Mutating a minibinder against a HIRAN domain-containing protein

The target, from Lentimicrobium saccharophilum: MNRLEFLKQILAGFGGFWLAGKRAEAKPAEKPEPVSLGIMPVAGYRYYDGKKIENRIKPGDKARLKREPENKYDRDAIAVYIMGHKIGYIPRRHNPVIALMMDQQANVNATIAYVNKEEEEEGRVWVEVSV

The 69-residue starting binder: QDKSSIERLIIIRLKRILRRVKRKENIENIGLQLEQVRRIMERYGLPKDSEAWRLYRRVKRLFRKRKKQ

This is the structural model for those sequences.
Amino acid sequence: MNRLEFLKQILAGFGGFWLAGKRAEAKPAEKPEPVSLGIMPVAGYRYYDGKKIENRIKPGDKARLKREPENKYDRDAIAVYIMGHKIGYIPRRHNPVIALMMDQQANVNATIAYVNKEEEEEGRVWVEVSV
Amino acid sequence: QDKSSIERLIIIRLKRILRRVKRKENIENIGLQLEQVRRIMERYGLPKDSEAWRLYRRVKRLFRKRKKQ
Repeated sequence: MNRLEFLKQILAGFGGFWLAGKRAEAKPAEKPEPVSLGIMPVAGYRYYDGKKIENRIKPGDKARLKREPENKYDRDAIAVYIMGHKIGYIPRRHNPVIALMMDQQANVNATIAYVNKEEEEEGRVWVEVSV
Repeated sequence: QDKSSIERLIIIRLKRILRRVKRKENIENIGLQLEQVRRIMERYGLPKDSEAWRLYRRVKRLFRKRKKQ
């Protein structure tokens, strides 16, 4: 299954994902509603501290994003933290626009979308990123 | 957050995307980046006649054409 087919299945199962991308104009303009930039897996999860605290990670939990512009493997690298623990990175395919927004000092938010404990590799923990 | 600063960075990103579309390289990620750019331009209220929006529409049109080949 390619990534596009996987994303379509996720969006179909969670109908709100499509609406978050298409109908952001419903609210009055006092303060614009946050706009989702996507729901994405935490890359490298198995190599960091996520498993140590995984039983405490719940959907809706707030995650902290940290830019790593000095990362020699990826200038757009964005580390993901929850409860003070590094749990991985925003995937490279998702991070160029998000990193641009963060470097412009925009408010970029991340929340845990879900945890798939049956997944042993990439796809164990998913985050939604919004601006 | 200054609309001019956001627009300048969006234009830089869109020009990089345009180059990739013309070369037909790494096109699977381009759709995602274009949608994210669109959402950001709407979030920050960039005028629809701005340079960023004009470039976005050109890049989006070429991208759609390349995907259909």

The site comprises a helical stretch of the target from Arg93 to Gln104, a strand from Val35 to Gly38, and nearby residues such as Pro32 and Val131. The binder's second helix meets both helix and strand, while its first touches the target's Leu100, Met101 and Gln104. All structures here are predicted, and every verdict on binding is computed from them rather than measured. Each mutant is compared with the parent, the best design so far.

Problem. What does Gln1His do at the binder's N-terminus?

Solution. Predicted binding is about the same, so the parent stays. Gln1 has no steady contact, whereas histidine hydrogen-bonds to the backbone of the target's Gln104 and touches Gln105. Contacts from a probably mobile chain end may count for little.

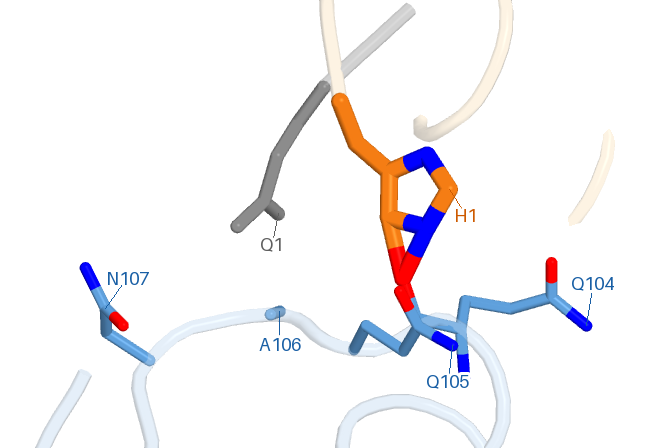
Gln1His near the target's Gln104 and Gln105, with the old side chain gray, the new one orange and target residues blue. Here and below, any dashes link polar atoms that lie close in one sampled model; only those that persist from model to model count as bonds in the text.

Problem. How do Arg13Phe and Arg43Phe, one in each helix, fare together?

Solution. This mutant is expected to be a weaker binder. Arg13 only grazes the target, while Phe13 rests on its Pro96, Val97 and Leu100. Phe43 meets the target's Glu33, Pro34 and Val35, but gives up arginine's contact with Pro32 and backbone hydrogen bond to Val131. That loss may matter, though neither mutation is isolated.

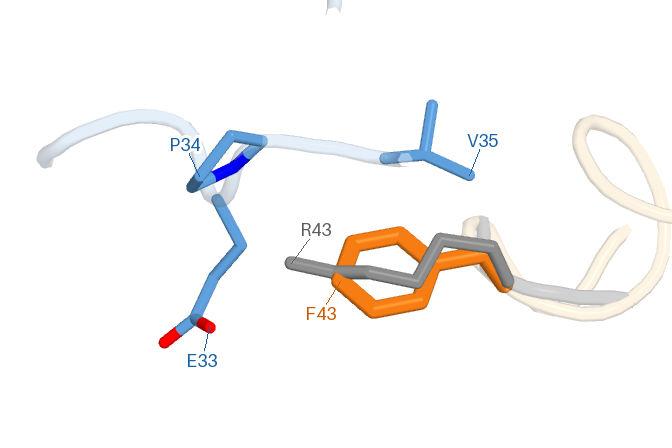
Arg43Phe by the target's Glu33, Pro34 and Val35, with the old binder overlaid on the new pose.

Problem. What follows from Asn29Met with Gln36Tyr in the second helix?

Solution. A much weaker binder is expected, with no reliable placement on the target. In the parent, Asn29 touches the target's Arg93, while Gln36 lies against its Leu37 and Val97 and hydrogen-bonds to the Leu37 backbone. Either mutation could be responsible.

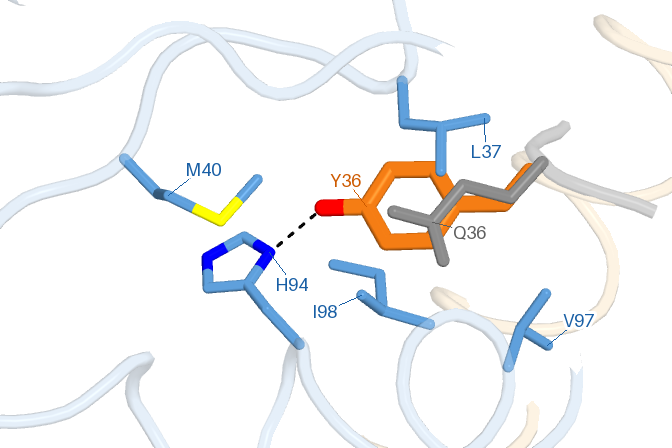
Gln36Tyr among the target's Leu37, His94 and Val97.

Problem. What about Arg39Thr alone?

Solution. The mutant is expected to bind much more weakly, and its pose is uncertain. Arg39 lies along the target's Val35 and hydrogen-bonds to the backbone of its Ser36. Threonine is probably too short to do the same.

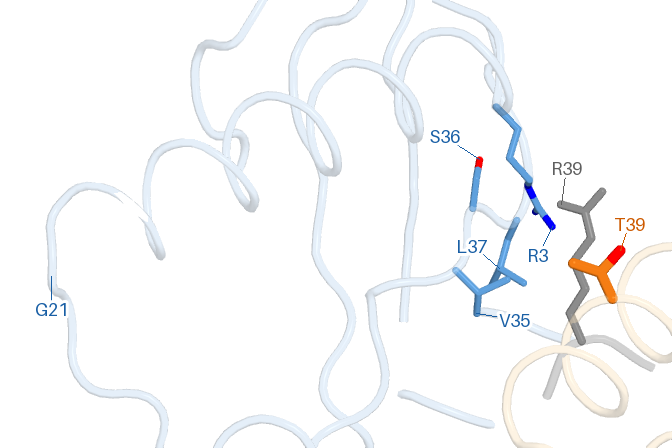
Arg39Thr beside the target's Val35, Ser36 and Leu37.

Problem. Methionine is roughly as long as glutamine. How does Gln36Met fare?

Solution. We expect a far weaker binder, lacking a dependable pose. Methionine has no amide to bond with the backbone of the target's Leu37, which suggests that length alone is insufficient here.

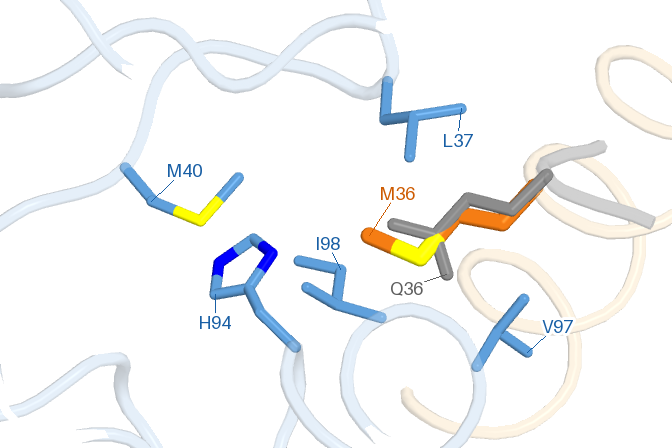
Gln36Met near the target's Leu37, His94 and Val97.

Problem. And Gln36Leu, with a branched hydrocarbon?

Solution. It too is expected to be a much weaker binder, and cannot be placed with confidence. Leucine might seem to suit the target's Leu37 and Val97, but covering a backbone polar group without offering a hydrogen bond is generally costly.

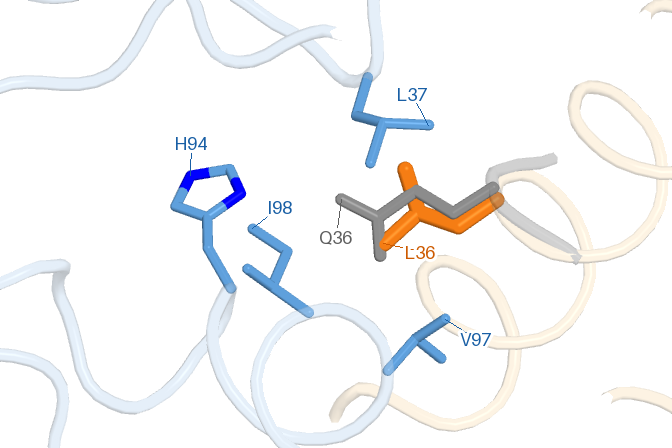
Gln36Leu near the target's Leu37, Val97 and Ile98.

Problem. What happens when Leu9Met accompanies Gln36Trp?

Solution. Predicted binding falls sharply, and no trustworthy pose emerges. The parent's Leu9 touches the target's Leu100 and Gln104. Losing the Gln36 amide may suffice to explain the result, leaving the effect of Met9 unknown.

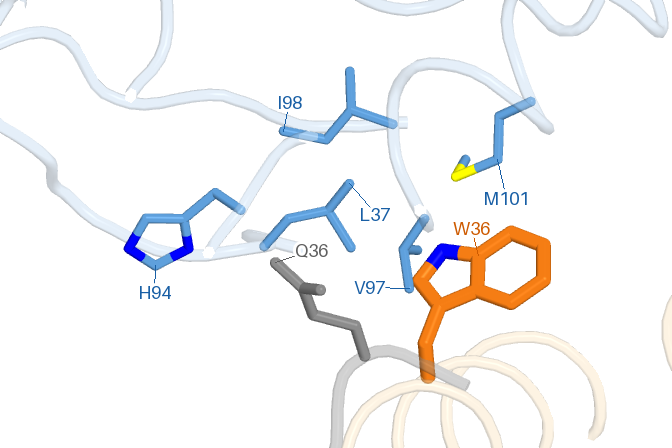
Gln36Trp by the target's Leu37, His94, Val97 and Met101.

Problem. Leu32Ile and Ile40Leu each exchange one isomer for another. What results?

Solution. The expectation is a weaker binder. Ile32 keeps leucine's contact with the target's His94 and adds Arg93, while Leu40 touches the target's Leu37 and Met101 just as isoleucine does. The contacts do not explain the decline.

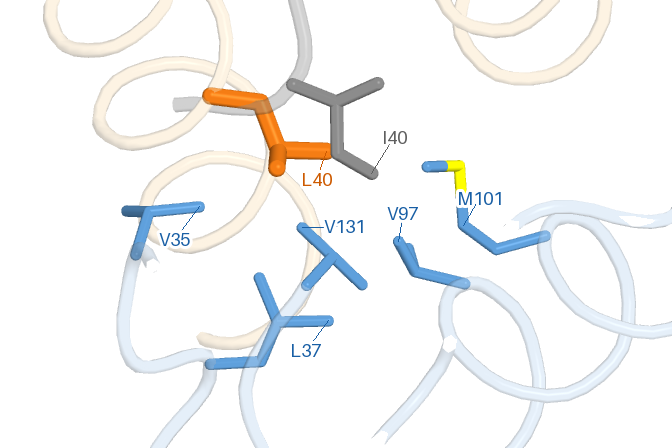
Ile40Leu near the target's Leu37, Val97 and Met101.

Problem. How does Leu32Phe fare alongside Glu35Gln?

Solution. This pair is expected to give a weaker binder, whose pose is unresolved. The parent's Leu32 rests on the target's His94, and its Glu35 has no steady partner. The ring may be too bulky, but the lost charge could also contribute.

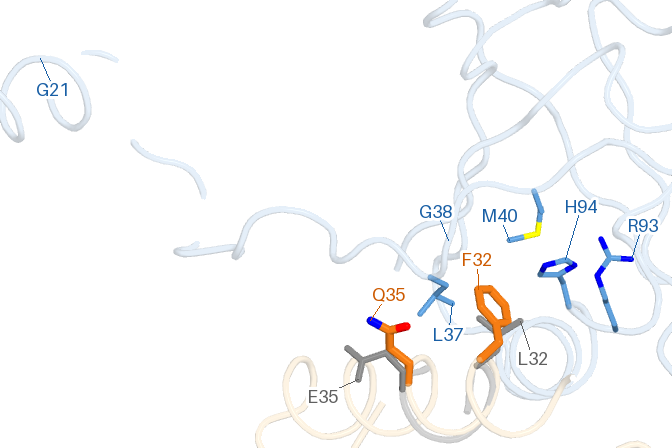
Leu32Phe and Glu35Gln near the target's Leu37, Gly38, Arg93 and His94.

Problem. What if Gln36Met is combined with Ile40Val?

Solution. A weaker binder is expected, again without a reliable pose. The amide that bonds to the target's Leu37 is gone, and the side chain beside its Met101 is shorter. The drop is smaller than for Gln36Met alone, but uncertain poses cannot tell us why.

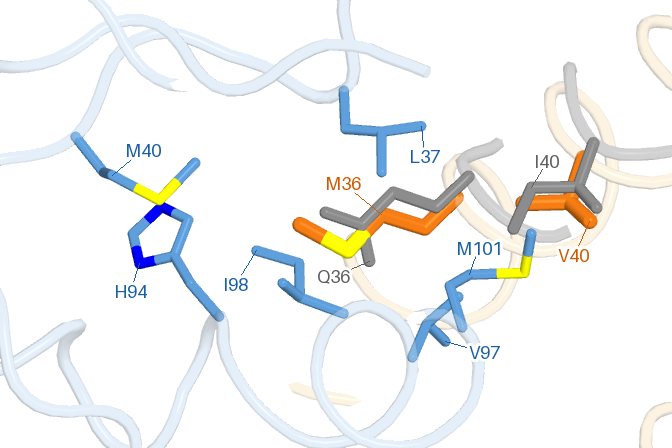
Gln36Met and Ile40Val by the target's Leu37, Val97 and Met101.

Problem. What comes of pairing Leu32Ile with Glu42Gln?

Solution. This mutant is expected to be a stronger binder, and becomes the parent. Ile32 again reaches the target's Arg93 as well as His94, and the binder's Arg13 settles on the target's Pro96. Position 42 loses a negative charge but has no steady contact before or after. The same gains appear in the weaker mutant containing Ile40Leu, so they cannot settle which mutation deserves credit.

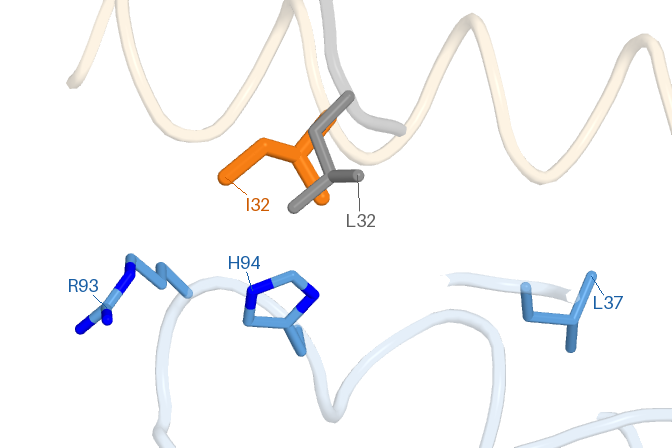
Leu32Ile beside the target's Leu37, Arg93 and His94.

Problem. In this new parent, what does Gln36Ile do?

Solution. The mutant is expected to be a far weaker binder, with no dependable pose. Gln36 here hydrogen-bonds to the backbones of the target's Leu37 and His94, bridging strand and helix. Isoleucine's side chain can form neither bond.

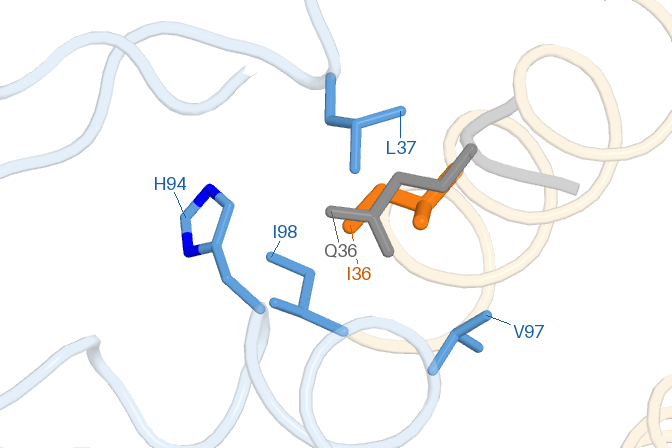
Gln36Ile near the target's Leu37, His94 and Val97.

Problem. How do Arg39Gln and Arg43Ile act together?

Solution. We expect a much weaker binder, and its placement is uncertain. In the parent, both arginines touch the target's Val35; Arg39 bonds to the backbone of its Ser36, and Arg43 to those of its Glu33 and Val131. Shorter, uncharged replacements probably cannot maintain this network, though their separate effects are unknown.

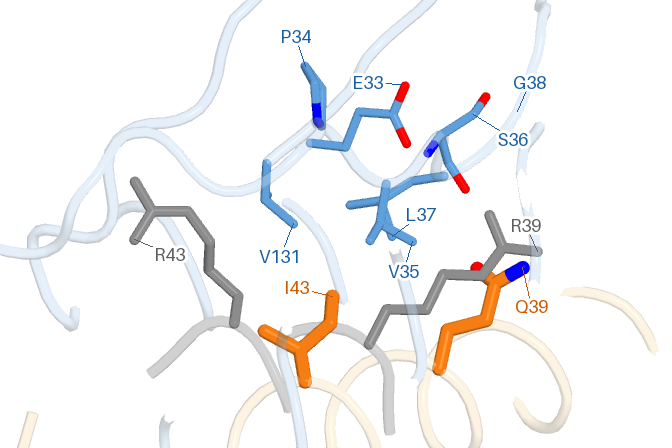
Arg39Gln and Arg43Ile along the target's Glu33, Val35, Ser36 and Val131.

Problem. What does Ile40Val do by itself?

Solution. Expected binding is essentially unchanged, and the parent stays. One carbon shorter, valine keeps the target's Met101 but loses its Leu37. The binder's Arg13 and Gln33 leave the target's Val97, while Gln33 gains a backbone hydrogen bond to its Arg93, perhaps offsetting the losses.

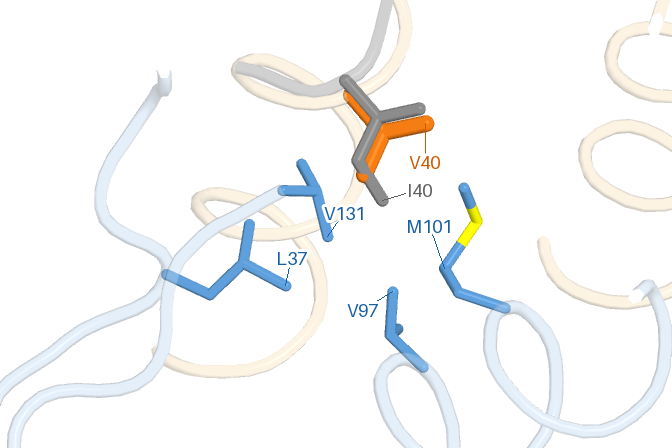
Ile40Val near the target's Leu37, Val97 and Met101.

Problem. What about Glu25Asp, in the loop between the binder's helices?

Solution. It is expected to be neither a stronger nor a weaker binder, and is not kept. The charge is preserved, and neither side chain steadily touches the target.

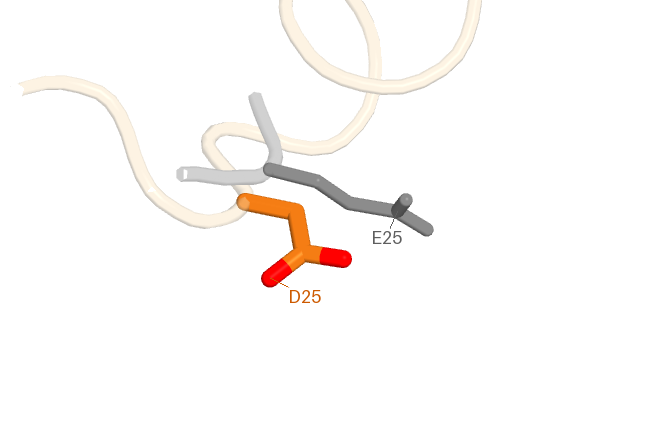
Glu25Asp, with no target residue close enough to be drawn.

Problem. What is the effect of Arg13Ala in the first helix?

Solution. A much stronger binder is expected, and it becomes the parent. Arg13 lies on the target's Pro96 and Val97, whereas alanine merely brushes its Leu100. The binder's Leu9 now reaches the target's Met101, and Ile12 its Leu100. The binder's Gln33 gains a backbone hydrogen bond to the target's Arg93, although Gln36 loses touch with its Val97. Removing a long, charged side chain plausibly lets the first helix settle against this nonpolar patch.

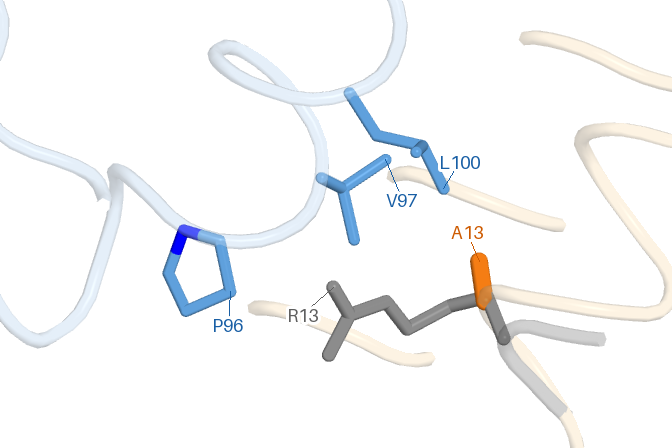
Arg13Ala facing the target's Pro96, Val97 and Leu100.

Problem. Further along that helix, how does Arg20Ile fare?

Solution. This mutant is expected to be a weaker binder, so the parent stays. Arg20 rests on the target's Pro96, while isoleucine makes no steady contact, probably for lack of reach. The bond from the binder's Gln33 to the target's Arg93 also disappears.

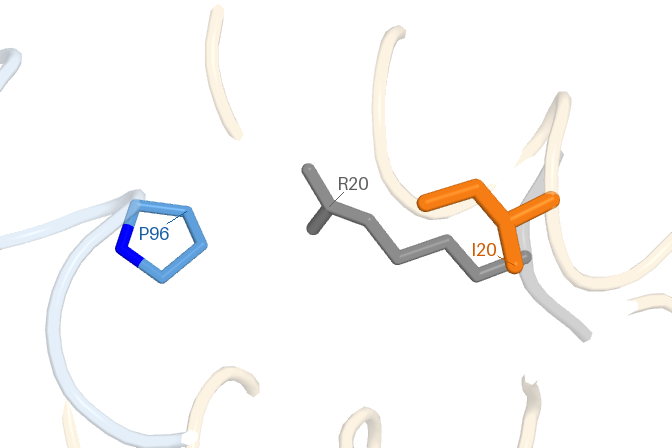
Arg20Ile near the target's Pro96.

The best design overall carries Arg13Ala, Leu32Ile and Glu42Gln. It is expected to be a much stronger binder than the starting design, and its interface is predicted with confidence.

Its sequence: QDKSSIERLIIIALKRILRRVKRKENIENIGIQLEQVRRIMQRYGLPKDSEAWRLYRRVKRLFRKRKKQ

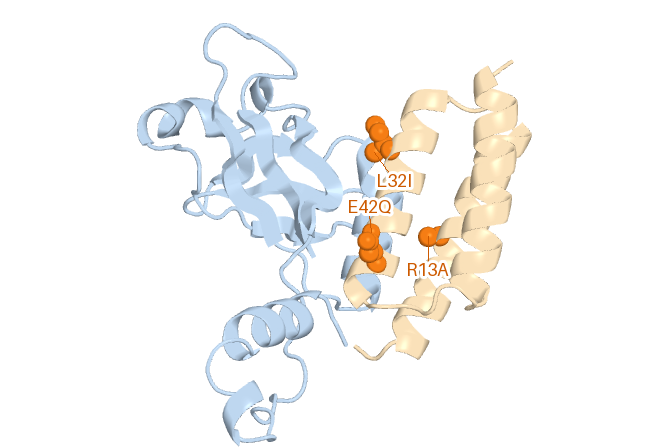
The whole final complex, with the target pale blue, the binder pale orange and side chains that differ from the start as orange spheres.

What does this target want? The predictions favor long polar side chains that hydrogen-bond to its backbone. On the binder, that means Gln36 for the target's Leu37 and His94, and Arg39 for its Ser36. Arg43 probably serves likewise at the target's Val131, though it is only replaced alongside other mutations. The binder's Gln33 adds a bond to the target's Arg93.

Around these, the predictions favor aliphatic side chains on the binder: Leu9 and Ile12 against the target's Leu100, Ile32 against its Arg93 and His94, and isoleucine or valine at 40 against its Met101. Ile32 is supported only in company with Gln42. Binder position 13 does best with small alanine, while position 20 seems to need arginine's reach to the target's Pro96. Above all, the predictions argue against trading Gln36 for a hydrophobic residue or shortening Arg39, however inviting the nonpolar surface beside them looks.